A proline lay at the centre of the site, offering its nonpolar ring from a helix, with leucines close by. The target was the organic hydroperoxide resistance transcriptional regulator from Alphaproteobacteria, and the binder was an antibody Fv. All structures and outcomes here were computed by a structure prediction model, so real binding may differ.

Target sequence: MDRSLTTDDLLCFSVYAVNHAISRLYRPLLAPLGLTYPQYLVLVALWDRDQRRVNDLGAELQLDSNTLTPLLKRMEAAGLVTRQRNPEDERSLIVTLTAKGRDLQSHAGALTTCVQDAMGEDLDELAALRDRLHALRDRLEQQ

Starting design: VH: QVQLVQSGAEVKKPGASVKVSCKAFGYNFTKDVIHWVRQAPGQGLEWVGWIYPKINMINYAQKFQGRVTMTRDTSISTAYMELSRLRSDDTAVYYCARGPAEDRIGAIWGQGTMVTVSS VL: DIQMTQSPSSVSASVGDRVTIACRASESIGNNLNWYQQRPGKAPQLLIYAASNLASGVPSRFSGSGSGTDFTLTINSLQPEDFATYYCQQYFGPTVTFGGGTKLEIK

Predicted starting complex, target first:
């Protein structure tokens, strides 16, 4: 008789398991900074380009408003960002780094190096994996 | 047994530097943050900074920025704090402590290193 | 920087008393608050972490409460070994601040 299907046979479970492993990797690294992984991703996006519309930030990070709004409120309460009405469109908010949020960028290099080392292989292989995952994401989003 | 053992007492003149060591025993040195905390005679506790040995991530208290350097040598499980341009009000006991990381417990402190700065 | 204010700065009490020590943060720190005991000539020892959790080996007569900006350390039925100085310490974000300390003296 054929063997029973297990969760290890499912690609979707493999992706799920890697996502959990990444979250566990980041948790102790970010703890001394008082950051969660989603908060860190918001900071990374704002370090690249500050003063972002909430909707544009959500699109970049693949976060809907139900997730992003409470996250930004917690970051504002922590003094990492401010949220202000967009002077060009009163219905939207602009997210801006504070000095505290900006200064955390000095730690990004150490975090990046550690995460790359934990993923093991050379940067070209990691980039190729990223590109394959992006292609899968795009294919699934066409449904 | 988990413990932190610090280098011995130091007497320095104003303008000199001091380097205090903190050697870890009984746990994986890289897993937790090492804090440096000082206490002047008859005074309260004052945080100097922390180092995360695993990734060499460092944060200093603003008061000490520019005068303090924290380093580590993971091969001998040792953290260092160097304070430069010493003045008499730097006279204190300097402690290292194992800070919150995965355990979230600052239960382990070194025995303290007395640094005396006098002419 | 987040400032931590302890009160009182000193308290006299007798063995068996209930003692309460307060700590206030200048801004909300959630539950990111530790309490330490320091006996004369000794390094500090952790009593309470995350505002309310007893550290390993700490007697149950110690308890912590509070969140946000206001925190309390309570010692129920004071013992002779409890005469020491107590410090609160915040760890919200990457910086650390200690309170000024509360000296507990035998009456």

Binder residues carry H: or L: for the heavy or light chain and are numbered sequentially along each; target residues have no prefix. Each trial was compared with the baseline, the best design up to that point.

## Trial 1: H:Ile55

H:Ile55, in CDR-H2, rested against the target's Leu29 and Cys114. Mutating it to Tyr made predicted binding far weaker. The complex could not be placed reliably, perhaps because the ring was too large for that space.

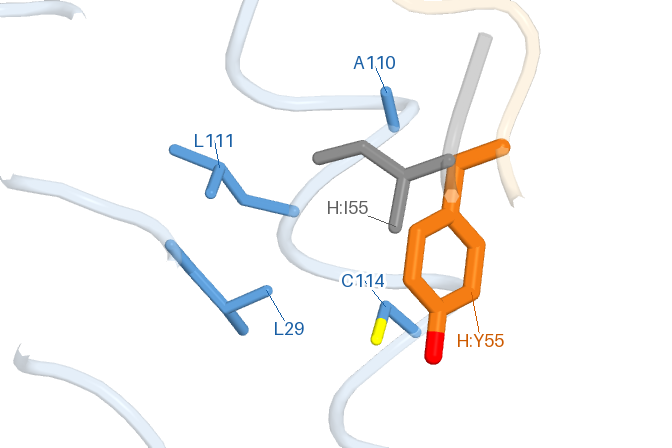
H:Ile55 to Tyr, overlaid on the baseline pose, with the old side chain gray, the new one orange and target Leu29 and Cys114 blue. Throughout, dashed lines are the polar contacts of just the one model drawn; the text counts only contacts that most of the models share.

## Trial 2: L:Pro94

L:Pro94 to Met replaced a CDR-L3 ring that lay against Leu33 and Leu104. The variant underperformed badly in silico. No dependable pose emerged; a flexible chain probably could not hold the loop as proline had.

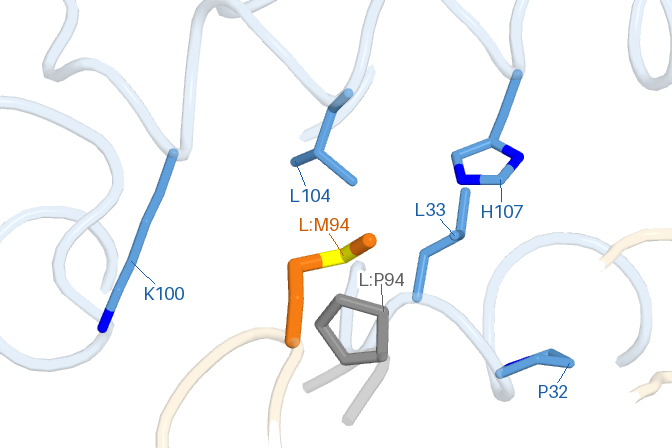
L:Pro94 to Met beside target Leu33 and Leu104.

## Trial 3: H:Tyr52

H:Tyr52, which covered Leu29 and the central Pro32 from CDR-H2, became Lys. Predicted affinity was much lower. The binding mode was uncertain, plausibly because a charged, slender chain made a poor cover for nonpolar residues.

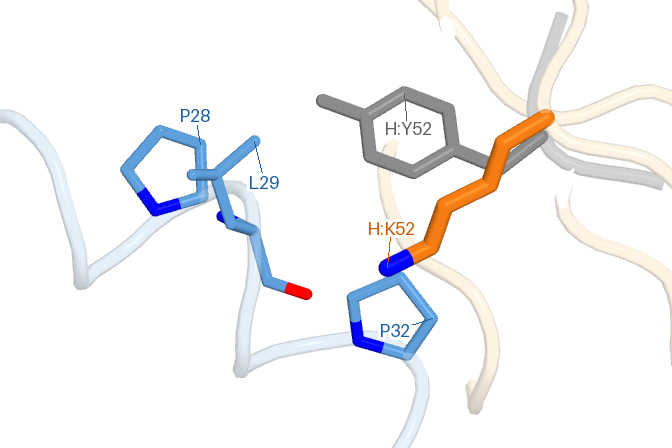
H:Tyr52 to Lys on the baseline pose, with target Pro28, Leu29 and Pro32.

## Trial 4: H:Ile55

H:Ile55 to Pro changed the contact with Leu29 and Cys114. It was predicted to strengthen binding and was carried forward. Proline kept both partners, while H:Tyr52 reached Pro28, H:Lys54 met Cys114 and H:Asn59 hydrogen-bonded to His107, although H:Met57 lost Pro32. A stiffer loop may have positioned these neighbours better.

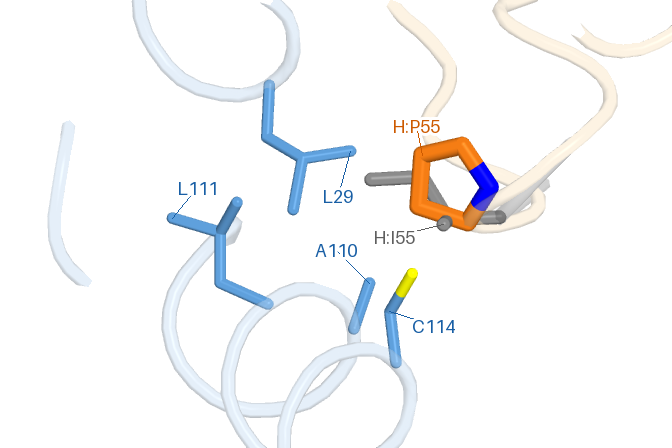
H:Ile55 to Pro among target Leu29, Ala110, Leu111 and Cys114.

## Trial 5: CDR-L2 and CDR-L3

This trial combined L:Ala55 to Glu, L:Phe92 to Glu, L:Thr95 to Ile and L:Val96 to Tyr. Only L:Phe92 had made steady contact, with Ala78. The combination outperformed the baseline in silico, and all four mutations were kept.

L:Tyr96 hydrogen-bonded to the Pro32 backbone, L:Glu92 merely grazed Leu33, Gly34 and Ala78, and the other two made no lasting contact. Tyrosine's longer reach may have helped, but no mutation was tested alone.

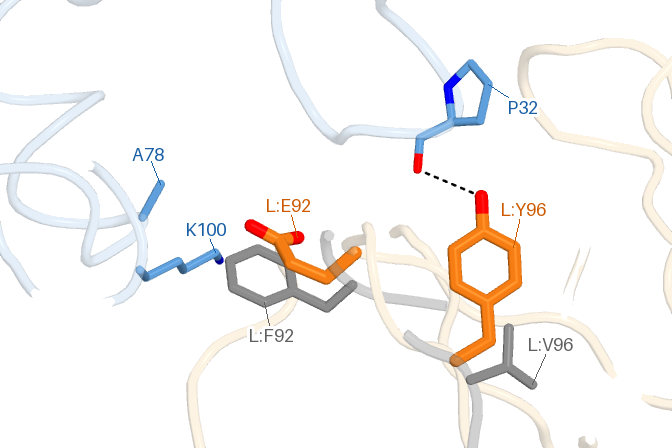
L:Phe92 to Glu and L:Val96 to Tyr, with target Pro32, Ala78 and Lys100.

## Trial 6: L:Glu92

L:Glu92 to Asp shortened the side chain that skimmed Leu33, Gly34 and Ala78. Predicted affinity was essentially unchanged, and glutamate stayed. Aspartate only brushed Gly34, suggesting that these peripheral contacts counted for little.

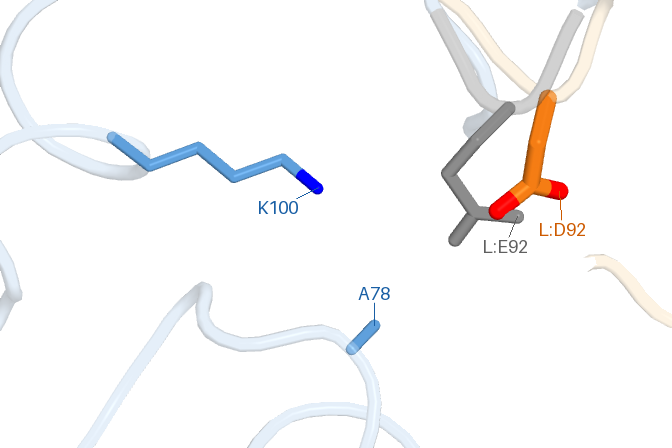
L:Glu92 to Asp with target Ala78 and Lys100.

## Trial 7: L:Pro94

L:Pro94 to Ser put a small polar residue where the ring met Leu33 and Leu104. The result was far inferior by the score and had no convincing pose. Since both methionine and serine had fared poorly, proline's shape and backbone restraint probably mattered more than size alone.

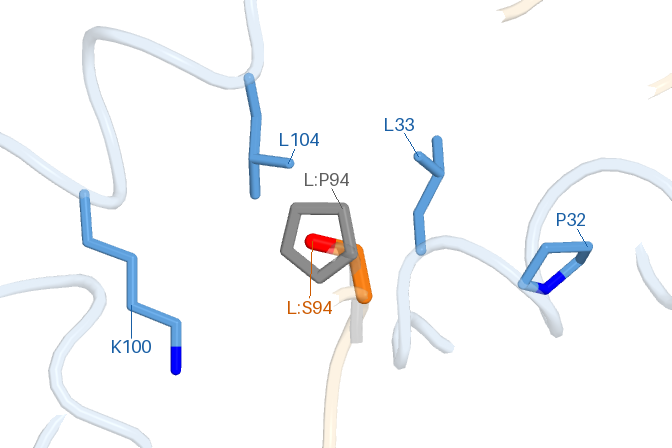
L:Pro94 to Ser near target Pro32, Leu33 and Leu104.

## Trial 8: H:Pro55

H:Pro55, seated against Leu29 and Cys114, was mutated to Tyr. Predicted binding was much weaker. As in trial 1, the model could not settle on a complex, consistent with too little room for an aromatic ring.

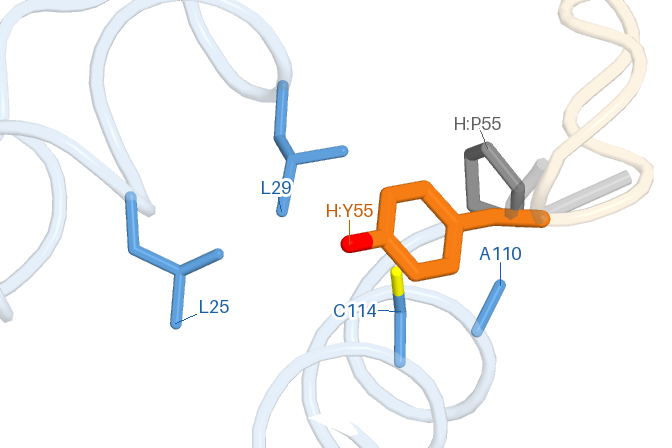
H:Pro55 to Tyr on the baseline pose, with target Leu25, Leu29 and Cys114.

## Trial 9: H:Gly99

H:Gly99 to Ala added a methyl group at a CDR-H3 position without steady target contact. The variant was superior by the score and became the baseline.

Alanine made no steady contact either, but H:Arg104 now lay against Ala31 and Pro32 and hydrogen-bonded to the Ala31 backbone. In exchange, H:Ala101 lost Pro32, H:Glu102 lost Ala31 and L:Tyr96 lost its hydrogen bond. The effect was presumably indirect, with the less flexible alanine favoring a different loop shape.

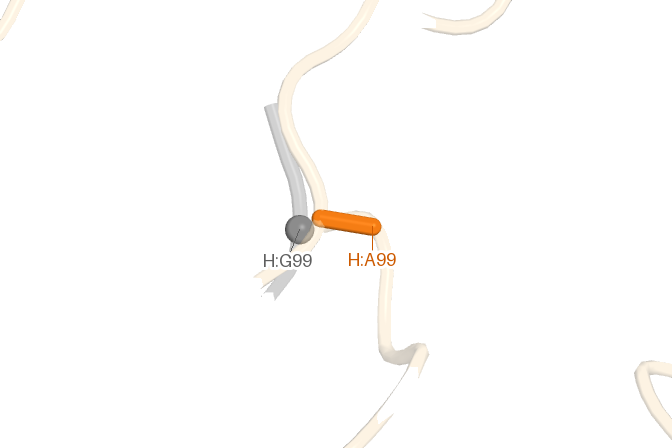
H:Gly99 to Ala, with no target residue near enough to draw.

## Trial 10: H:Pro55

H:Pro55 to Ile restored the original residue opposite Leu29 and Cys114. Predicted affinity was lower, so proline stayed. Isoleucine touched both, and L:Tyr96 regained its hydrogen bond, but H:Lys54 left Cys114, and H:Tyr52 lost both Pro32 and a hydrogen bond to the Pro28 backbone. This again suggested that proline worked through its neighbours.

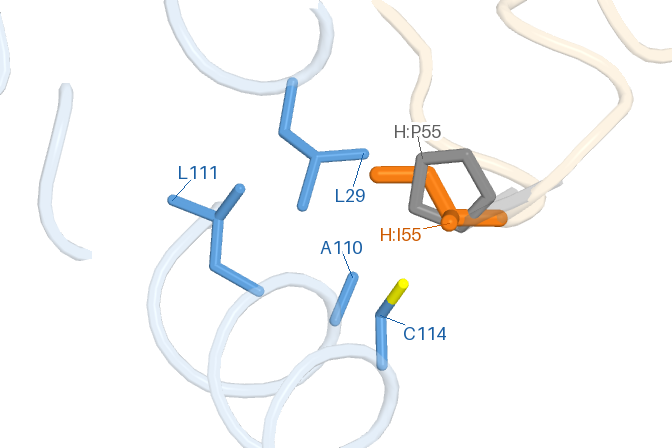
H:Pro55 to Ile facing target Leu29 and Cys114.

## Trial 11: CDR-H2 and CDR-L3

The mutations were H:Tyr52 to Leu, H:Asn59 to Asp, L:Gly93 to Leu and L:Tyr96 to Ile. H:Tyr52 had spanned Pro28, Leu29 and Pro32, H:Asn59 had hydrogen-bonded to His107, and the light-chain pair had made glancing contacts around Pro32. Together they underperformed heavily in silico.

H:Asp59 kept the hydrogen bond and L:Leu93 met Pro32 and Gly34, but H:Leu52 reached only Leu29 and L:Ile96 had no steady partner. Neighbouring contacts with Arg27, Pro28 and Cys114 also lapsed. Losing the H:Tyr52 ring may have contributed, though the effects could not be separated.

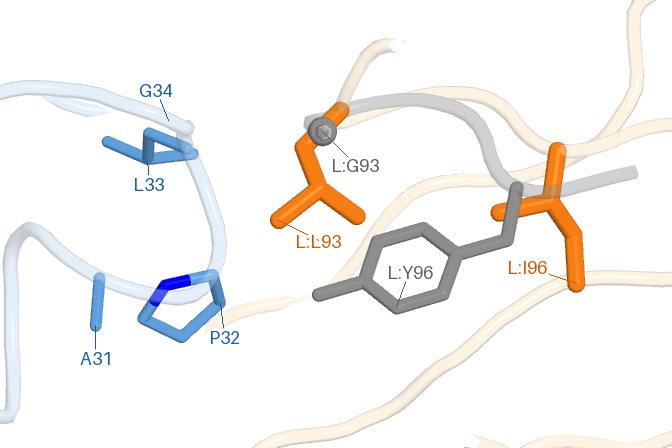
L:Gly93 to Leu and L:Tyr96 to Ile along target Ala31 through Gly34.

## Trial 12: H:Asp103

H:Asp103, a CDR-H3 residue with no stable target contact, became Glu. The variant was about level by the score and was not kept. H:Ala101 picked up Pro32, but glutamate found no partner, which probably made the two acids interchangeable.

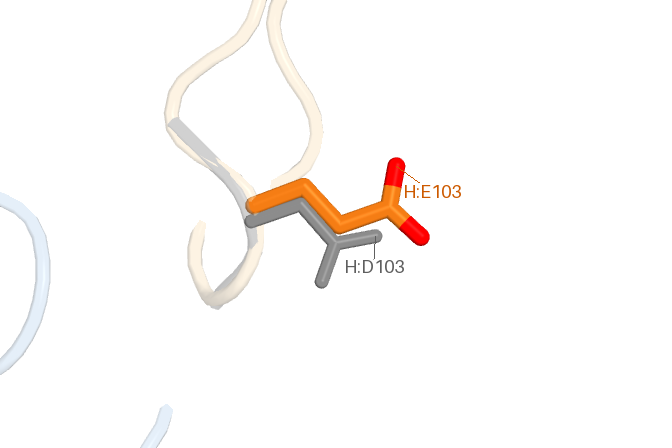
H:Asp103 to Glu, with no target residue within drawing range.

## Trial 13: H:Ala101

H:Ala101 to Ile enlarged a CDR-H3 side chain resting on Pro28. This was predicted to weaken binding. Isoleucine still touched only Pro28, while H:Arg104 lost Pro32, so the branched bulk may have disturbed the loop without adding useful packing.

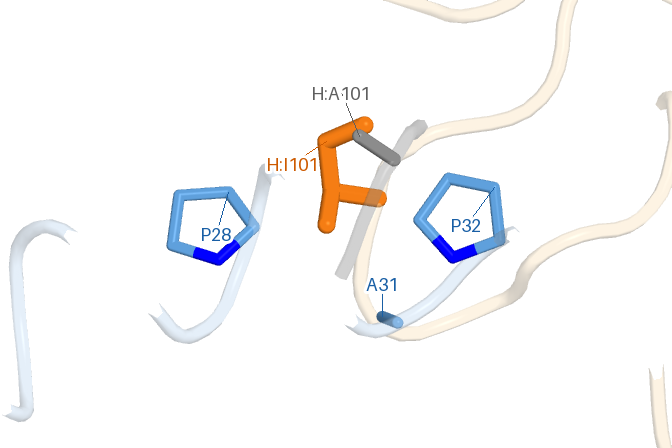
H:Ala101 to Ile beside target Pro28, Ala31 and Pro32.

## Trial 14: H:Tyr52

H:Tyr52 to Met removed the ring lying across Pro28, Leu29 and Pro32, where tyrosine had also hydrogen-bonded to the Pro28 backbone. Predicted binding was weaker. Methionine retained only Leu29, H:Pro55 traded Leu29 for Ala110, and H:Lys54 lost Cys114. Hydrophobicity alone apparently could not replace a flat ring tipped with a hydroxyl.

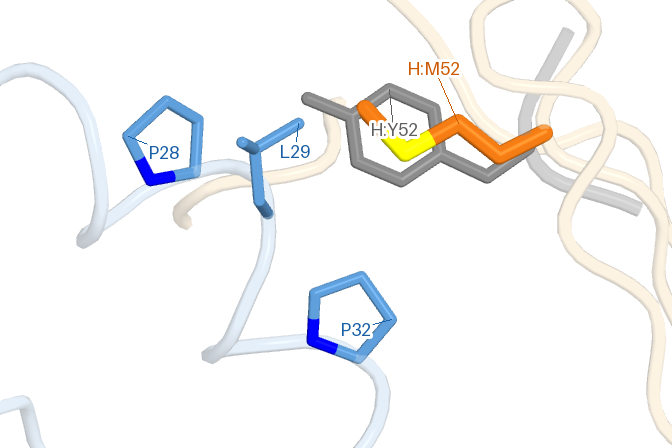
H:Tyr52 to Met with target Pro28, Leu29 and Pro32.

## Trial 15: H:Met57

H:Met57, which extended from CDR-H2 to Leu33, His107 and Leu111, was changed to Val. Predicted affinity was far lower, and no trustworthy pose remained. Short, branched valine probably could not bridge those residues as methionine had.

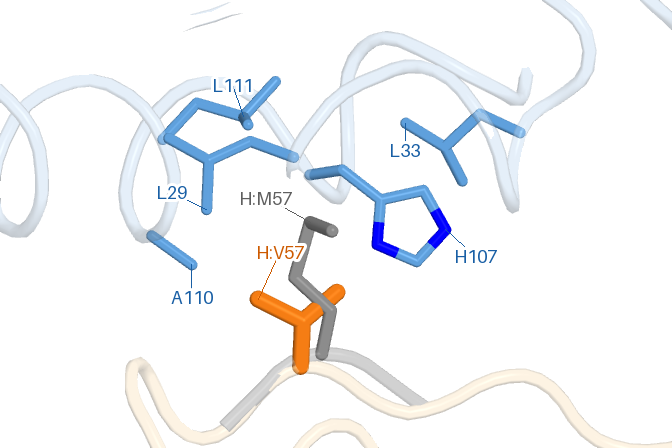
H:Met57 to Val on the baseline pose, with target Leu33, His107 and Leu111.

## Trial 16: L:Gly93

L:Gly93 to Glu introduced a charged side chain where CDR-L3 had lightly brushed Pro32, Leu33, Gly34 and Lys100. By the score it was greatly inferior. Without a reliable pose the cause was unclear, but tight space or a need for glycine's backbone freedom would also be compatible with the leucine variant in trial 11.

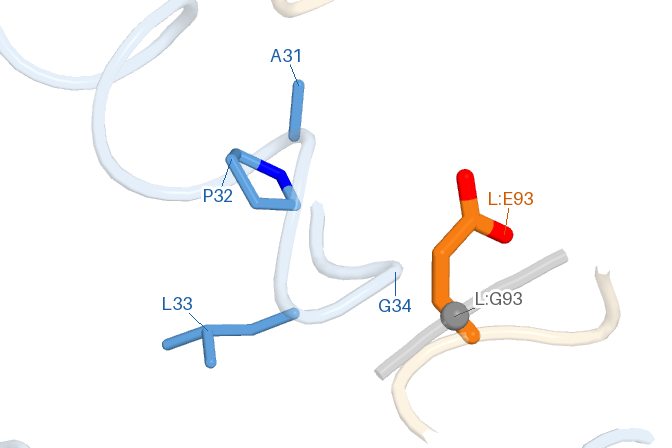
L:Gly93 to Glu next to target Pro32, Leu33 and Gly34.

## Trial 17: CDR-H2, CDR-H3 and CDR-L3

H:Ile58 to Arg, H:Asn59 to Arg, H:Ala101 to Val and L:Pro94 to Leu were made together. The old residues had, respectively, grazed His107, hydrogen-bonded to it, touched Pro28, and lain against Leu33 and Leu104. The set was predicted to weaken binding sharply and gave no credible pose. Losing L:Pro94 was a plausible cause, given trials 2 and 7, but any of the four could have contributed.

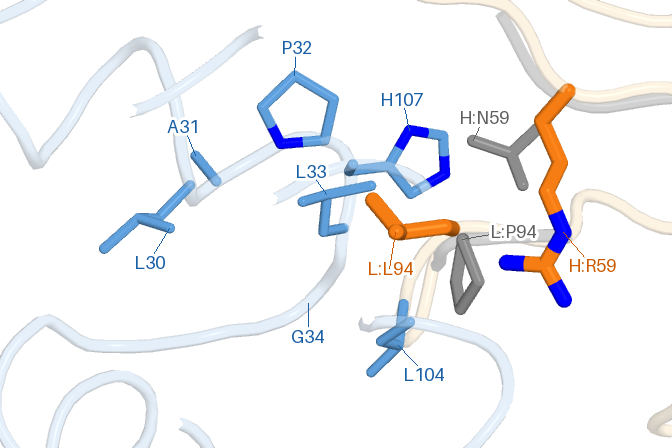
L:Pro94 to Leu and H:Asn59 to Arg on the baseline pose, with target Leu33, Leu104 and His107.

## The resulting design

The best design came from trial 9 and carried H:Pro55, H:Ala99, L:Glu55, L:Glu92, L:Ile95 and L:Tyr96. It far outperformed the starting design in silico, with moderate confidence in its predicted interface.

Final design: VH: QVQLVQSGAEVKKPGASVKVSCKAFGYNFTKDVIHWVRQAPGQGLEWVGWIYPKPNMINYAQKFQGRVTMTRDTSISTAYMELSRLRSDDTAVYYCARAPAEDRIGAIWGQGTMVTVSS VL: DIQMTQSPSSVSASVGDRVTIACRASESIGNNLNWYQQRPGKAPQLLIYAASNLESGVPSRFSGSGSGTDFTLTINSLQPEDFATYYCQQYEGPIYTFGGGTKLEIK

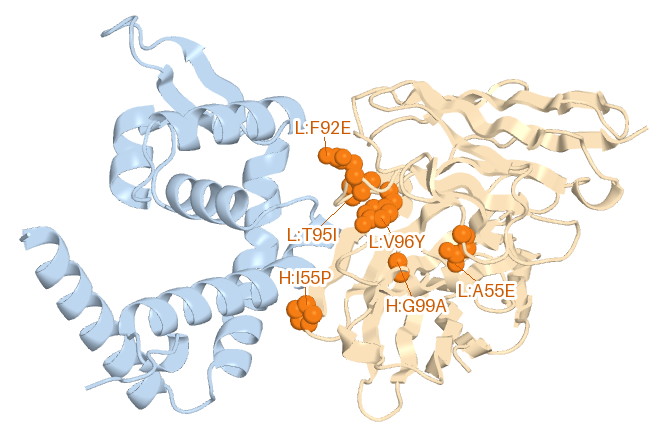
The final complex, with the target pale blue, the binder pale orange and side chains changed from the start as orange spheres.

## What the predictions favored

The predictions favored a close, largely nonpolar fit over target Pro28, Leu29, Pro32 and Leu33. CDR-H2 carried most of it, with an aromatic ring and hydrogen bond from H:Tyr52, a compact, rigid H:Pro55 at Leu29 and Cys114, and a long, unbranched H:Met57 reaching Leu33, His107 and Leu111. L:Pro94 supplied another rigid ring against Leu33 and Leu104. H:Val33 and H:Trp50 also covered Pro32 but were never varied.

Polar contacts completed the site, though none was tested alone: H:Asn59 with His107, H:Arg104 with the Ala31 backbone, and a salt bridge from H:Glu102 to Arg27. Small residues were favored at H:Ala99, H:Ala101 and L:Gly93, while either acid served at L:Glu92 and H:Asp103. The predictions argued against tyrosine in place of H:Pro55, shortening H:Met57, enlarging H:Ala101 or L:Gly93, and giving up the ring of H:Tyr52 or L:Pro94.